A tyrosine on one helix of the target presents its broad ring beside a β-strand whose edge is open to pairing. The target is preprotein translocase subunit SecB from Shewanella sp. c952, and the binder is a 93-residue miniprotein. All structures here are computed, as is every verdict on binding; nothing is measured.

Target: MDRAGGNWNPQINLDLQTGVTELSPEIQEVVLTVTVSAKQGEKTAFLVEVKQAGVFLLRNLSEEDTKRAFGAICPNVLFPYARAQVSHLVTQGGFPQLLLPPVNFDALFAANANQSSPDAPGNPQPN

Starting binder: EITAKLYNKGSLLIFPKEEDGGSKTYRRVFLDENGKVRSVKVKAKKGISVELVRNAIRDFLKKNPDLKIDFTVEKLDDDFIKATFDVPYENKV

Co-folded model of the target and the binder:
Amino acid sequence: MDRAGGNWNPQINLDLQTGVTELSPEIQEVVLTVTVSAKQGEKTAFLVEVKQAGVFLLRNLSEEDTKRAFGAICPNVLFPYARAQVSHLVTQGGFPQLLLPPVNFDALFAANANQSSPDAPGNPQPN
Amino acid sequence: EITAKLYNKGSLLIFPKEEDGGSKTYRRVFLDENGKVRSVKVKAKKGISVELVRNAIRDFLKKNPDLKIDFTVEKLDDDFIKATFDVPYENKV
Repeated sequence: MDRAGGNWNPQINLDLQTGVTELSPEIQEVVLTVTVSAKQGEKTAFLVEVKQAGVFLLRNLSEEDTKRAFGAICPNVLFPYARAQVSHLVTQGGFPQLLLPPVNFDALFAANANQSSPDAPGNPQPN
Repeated sequence: EITAKLYNKGSLLIFPKEEDGGSKTYRRVFLDENGKVRSVKVKAKKGISVELVRNAIRDFLKKNPDLKIDFTVEKLDDDFIKATFDVPYENKV
């Protein structure tokens, strides 16, 4: 009998948000929040939220390099951990495997700088 | 040079199908500090509340005293009660 073959074809919605909190002049907390929802029809099947964070010591960086660290380097460090956690939780919750695609944080950082509003993620990866 | 201490908070809320004469069972699934899957069930007849979720998680942790996990519970809207489990760890980048 094909219980899972009840046509698991969800609409996946991916949201990414990066937050930075200054703990001291050289120490920053960067939090990458990954939110994934799966809807089948009009019903939500699950919602997963992972907050992957790090306390980063940044020394000997220019102001521009510091901005790039928070916008791209730190999220790039955090994302593989968040992606693995999302996939694991979804599978252990009893749903078919969901593996998030890679995210280009350098491109997201460049795009947000052009828009003058860098704290508005939400460009989910296609596929 | 960038040096980091990493930690995460993560959970999965499973939305229930209606059963048991209108009662709904919500599941929160999370990974503990050892990577083991844990699940907390909350049954609600008149809707889910922060207090129901908080009490269910407290009872779960009382039955699992070896777990060293902090949590918070907050209502985000009428239909969504978020529970966040803190599972800190250290890594250097």

That tyrosine is Y81. The binder's first strand pairs with the target's strand from A45 to R59, and its side chains reach toward the adjoining helices. Mutations are always in the binder, and each mutant is compared with the baseline, the best design so far.

## Mutant 1: E1F, I2V, G10Q, K82E

In silico, this mutant's affinity declines relative to the baseline. No reliable pose emerges. Valine shortens I2, which rests against the target's F56, L58 and I73, while K82E replaces a salt bridge to the target's E49 with like charges. Either could hurt, but neither is tested alone.

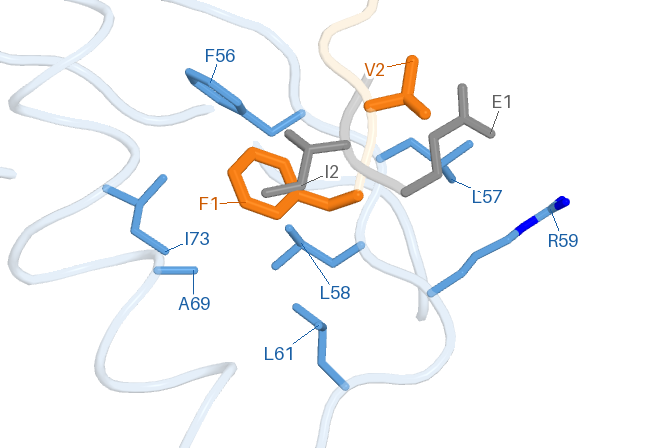
E1F and I2V near the target's F56, L58, R59 and I73, with old side chains gray, new ones orange and target residues blue. Dashes in these pictures mark polar contacts in a single prediction; the text counts only contacts that most of the models share.

## Mutant 2: G10A, L13A, P88F, N91H

Set against the baseline, this mutant is predicted to bind far better, and all four mutations are kept. In a binder loop, N91 only grazes the target's Y81; histidine packs against it and hydrogen-bonds to the target's Q52. Binder A10 makes only glancing contact, A13 retains the backbone bond to the target's L47, and F88 has no lasting contact. The histidine is a plausible contributor, though not isolated.

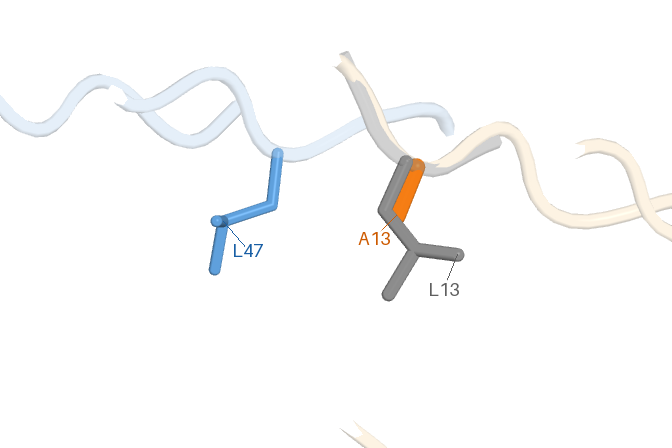
L13A beside the target's L47.

## Mutant 3: L6I, A13L, K17V, H91I

This combination is modelled as a much weaker binder. Binder I6 adds contact with the target's L78, but I91 cannot make histidine's hydrogen bond to Q52. The restored L13 settles on the target's F46, V48 and L89 as binder L12 leaves F46 and V48, suggesting that the leucines compete for one patch.

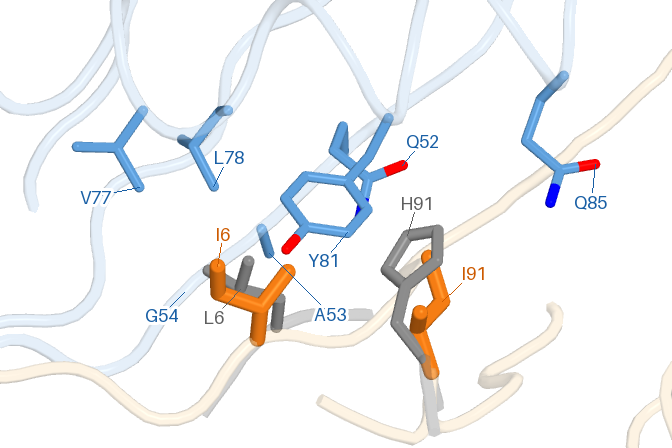
L6I and H91I near the target's Q52, L78 and Y81.

## Mutant 4: L31Y

When L31Y is applied, binding is expected to weaken greatly. On the binder's second strand, the leucine lies against the target's Q85; tyrosine rests on L89 instead. Binder N8 gains a hydrogen bond to Q85, but R27 loses its bond to the target's G93 backbone, and V37 leaves L89 and Q92. The larger ring seems to unsettle its neighbours.

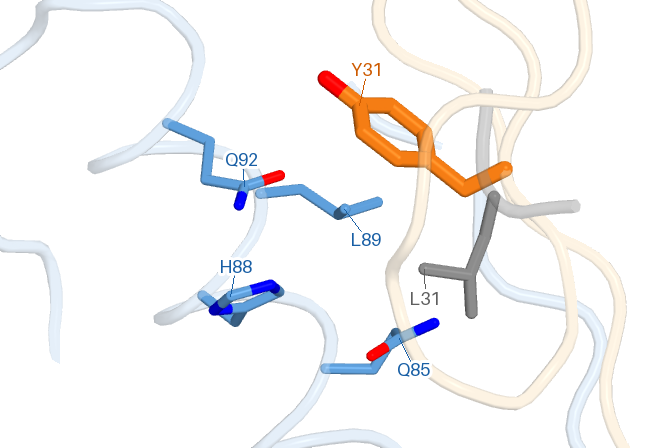
L31Y beside the target's Q85, H88, L89 and Q92.

## Mutant 5: K5F, A13N, F15L, H91W

Computed affinity falls far below the baseline, and the complex cannot be placed with confidence. F15L removes an aromatic ring from beside the target's F46, and H91W puts a bulkier ring where histidine bonds to Q52. The other mutations alter the pairing strand, so the cause remains open.

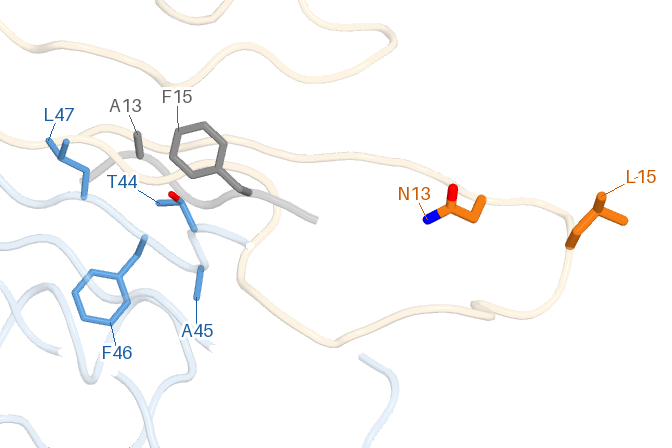
F15L and A13N, laid onto the earlier design's pose, near the target's T44, A45, F46 and L47.

## Mutant 6: L12A

Compared with the baseline, L12A is predicted to be far inferior. No trustworthy pose remains. In this baseline the leucine sits among the target's F46, V48 and L89, a hydrophobic patch between strand and helix that a methyl group probably cannot fill.

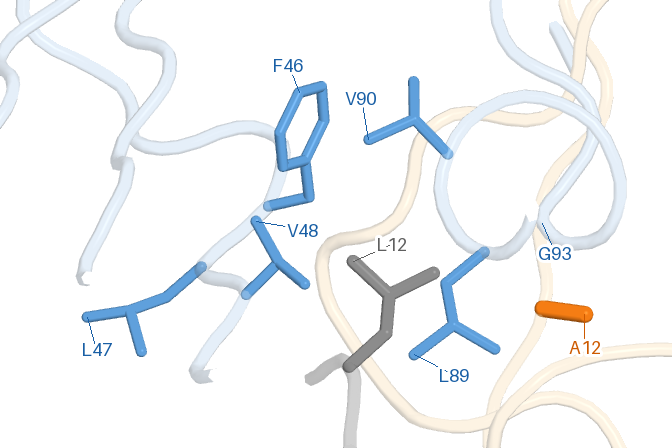
L12A, laid onto the earlier design's pose, near the target's F46, V48 and L89.

## Mutant 7: L6N, K17E, K82E

This mutant is computed to be a much poorer binder. Its pose is unresolved. L6N puts a polar amide where leucine packs on the target's Y81, and K82E again turns attraction to the target's E49 into likely repulsion. Binder K17 has no stable contact to lose.

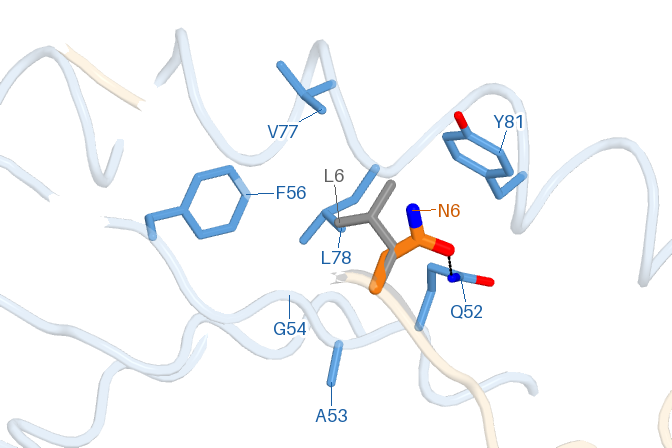
L6N near the target's F56, V77, L78 and Y81.

## Mutant 8: R28F, L31Y, K36E

With these mutations, binding is expected to strengthen, and all three join the baseline. Binder Y31 now lies across the target's Q85, H88 and L89, hydrogen-bonding to H88 and the Q85 backbone. Binder K9 gains a salt bridge to the target's E29, while S11 loses its backbone bond to E49. Neither F28 nor E36 holds a target contact. Since L31Y alone fares badly, one or both may help indirectly, perhaps by positioning the tyrosine.

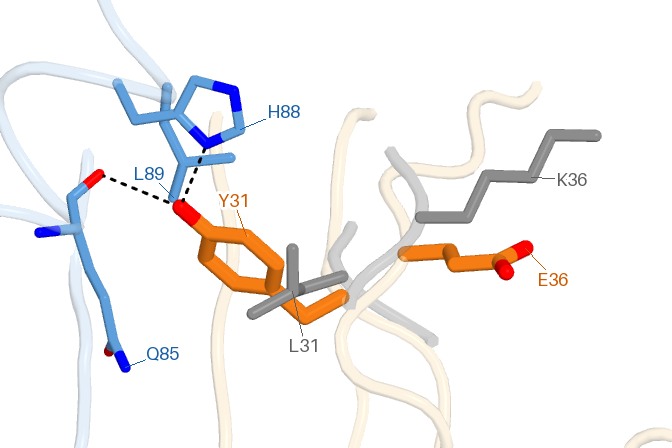
L31Y and K36E, with the target's Q85, H88 and L89.

## Mutant 9: L6V, F15Y, V37I, D77G

In silico, affinity drops below the baseline. Binder V6 trades the target's F56 and V77 for L78. Binder Y15 hydrogen-bonds to the target's L89 backbone but loses phenylalanine's contact with V90, and I37 adds the target's H88. Binder N8 and Y31 both lose bonds to Q85. The gains apparently fail to repay these losses.

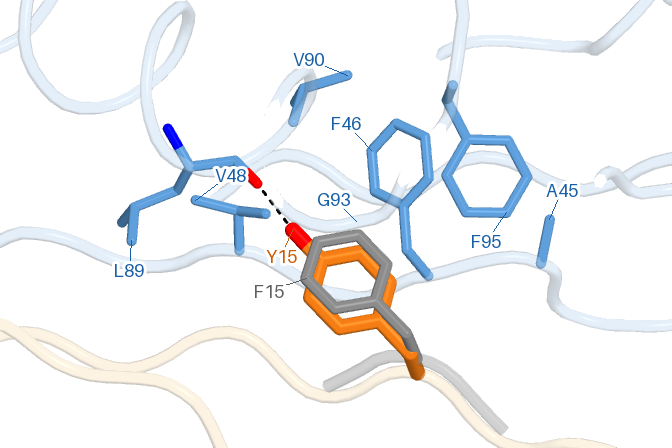
F15Y among the target's F46, L89, V90, G93 and F95.

## Mutant 10: R27K, V37A, F80I

Against the baseline, predicted binding is much worse. All three side chains shrink. Binder K27 loses arginine's hydrogen bond to the target's Q92 backbone, and I80 only brushes T44 and L47, which phenylalanine covers. Binder A37 still meets Q92. Reach probably matters here, although no mutation is isolated.

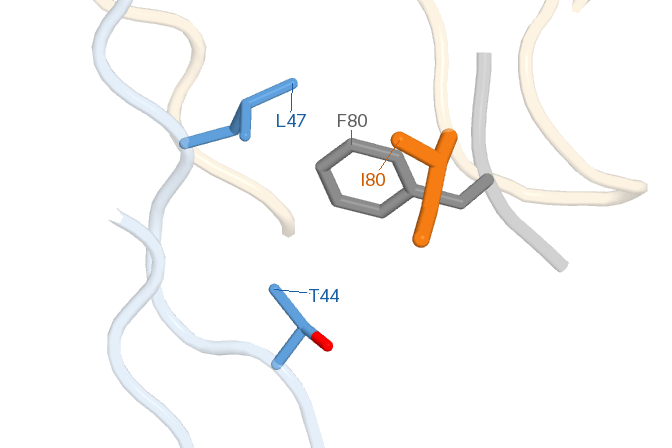
F80I beside the target's T44 and L47.

## Mutant 11: Y31V

The Y31V mutant is modelled as a far weaker binder. Valine scarcely reaches the target's Q85 and L89, and has no hydroxyl to bond with H88 or the Q85 backbone. This single change supports the value of a long, hydrogen-bonding aromatic side chain against the helix in this baseline.

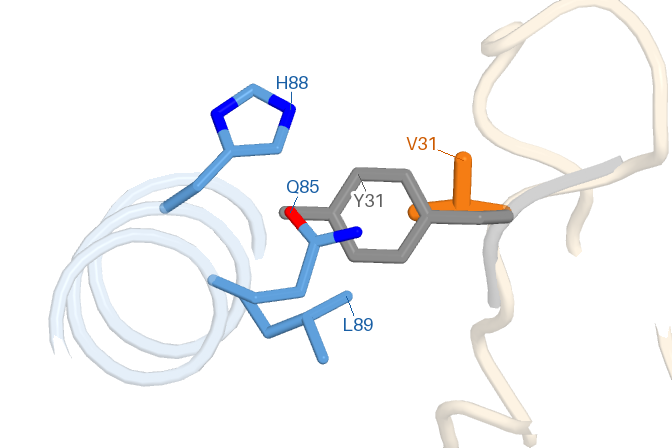
Y31V near the target's Q85, H88 and L89.

## Mutant 12: L12A

On the present baseline, L12A is expected to strengthen binding, and it is kept. The setting has changed since mutant 6: the strand appears to have slipped, with binder L12 now making the backbone bond to the target's E49 and lying along L47, V48 and E49, away from L89. Alanine keeps that bond, while binder K82 gains packing on L47 and E49, and N8 bonds to Q52. Trimming the leucine may make room for the lysine.

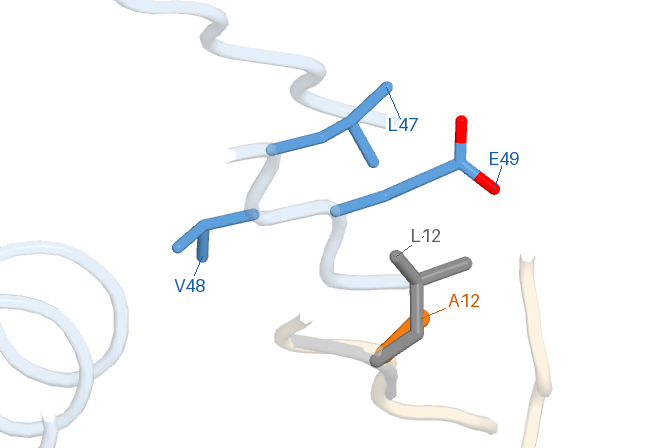
L12A beside the target's L47, V48 and E49.

## Mutant 13: L6F

Computed affinity declines with L6F. Phenylalanine keeps leucine's contacts with the target's F56, V77 and Y81 and adds L78, but binder N8 loses its hydrogen bond to Q52. The contacts do not fully explain the decline; the ring may be too bulky for the strand to sit well.

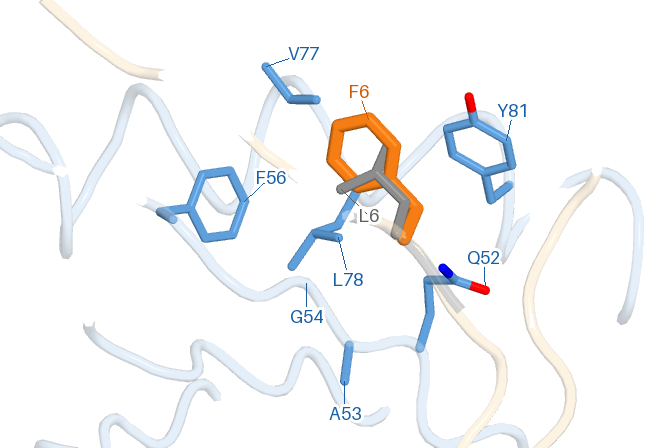
L6F among the target's F56, V77, L78 and Y81.

## Mutant 14: E1A, E18F, K82L, V93F

Set beside the baseline, this mutant is predicted to bind far less well. Binder A1 preserves the backbone bond to the target's R59, and F93 finds no lasting partner. E18F and K82L remove salt bridges to the target's K43 and E49, respectively, and neither hydrophobic replacement packs firmly. Lost charge pairing is a likely cause.

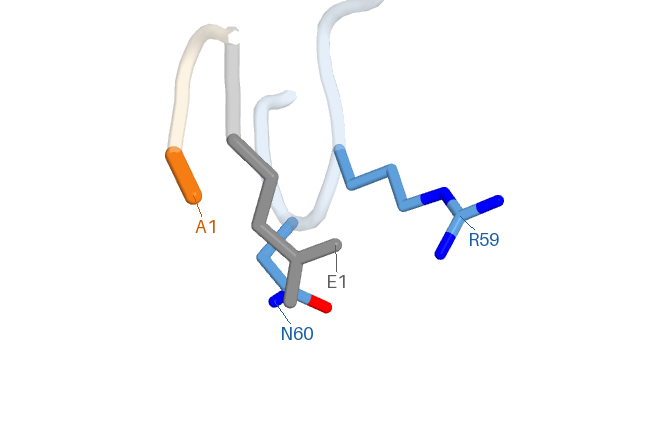
E1A beside the target's R59 and N60.

## Mutant 15: N8S, K9N, A12V

This mutant is computed to be a much weaker binder. Binder S8 preserves the hydrogen bonds to the target's Q52 and Q85, but N9 gives up lysine's salt bridge to E29 and its packing on K51 and A53. Binder V12 touches the target's V48 but loses the backbone bond to E49, and A10 loses its own to K51, suggesting that the strands are coming unpaired.

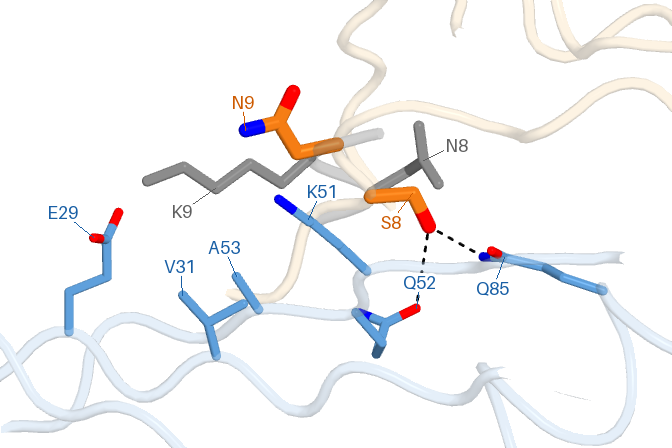
K9N and N8S near the target's E29, K51, Q52, A53 and Q85.

## Mutant 16: F15V

When F15V is applied, binding is expected to weaken sharply. Phenylalanine spans the target's F46, V90, G93 and F95, whereas valine reaches only G93 and F95. This hydrophobic pocket appears to need the full ring.

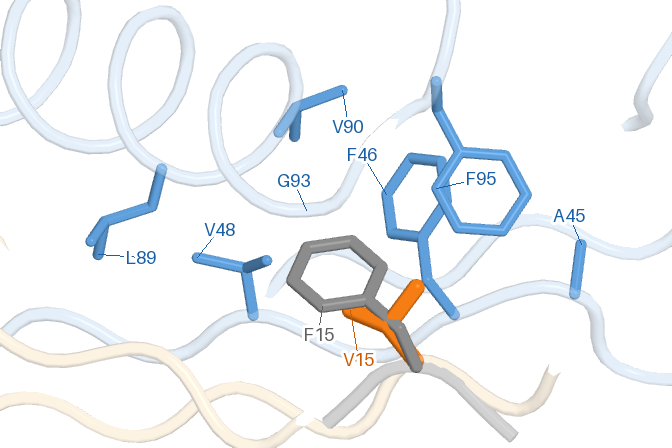
F15V among the target's F46, V90, G93 and F95.

## What the target wants

The best design is mutant 12, which carries G10A, L12A, L13A, R28F, L31Y, K36E, P88F and N91H. It is predicted to bind far better than the starting design, with a confidently modelled interface.

Final binder: EITAKLYNKASAAIFPKEEDGGSKTYRFVFYDENGEVRSVKVKAKKGISVELVRNAIRDFLKKNPDLKIDFTVEKLDDDFIKATFDVFYEHKV

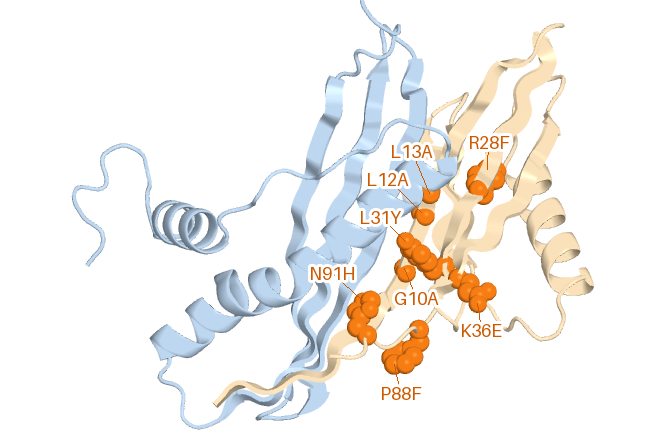
The whole final complex, with the target pale blue, the binder pale orange and side chains that differ from the start as orange spheres.

The predictions favor a binder strand paired with the target's edge from L47 to R59, anchored by well-fitted hydrophobic side chains. Single mutations support leucine over phenylalanine at binder position 6, against the target's Y81, and phenylalanine over valine at 15, between the target's F46 and F95. They also support tyrosine over valine at 31, against the target's Q85, H88 and L89, though tyrosine is favored only in the company of R28F and K36E. Binder position 12 prefers leucine while it fills the patch by the target's L89, and alanine once it lies along the strand.

Evidence from combined mutations is less direct. It favors keeping binder I2 on the target's L58 and I73, binder F80 on T44 and L47, binder R27 at the Q92 backbone, and binder H91 at Q52 and Y81. It also favors complementary charges: binder K9, E18 and K82 opposite the target's E29, K43 and E49, respectively.

The changes to avoid, by these predictions, are shrinking the aromatic anchors, removing or reversing those charges, and adding bulk that disturbs neighbouring hydrogen bonds.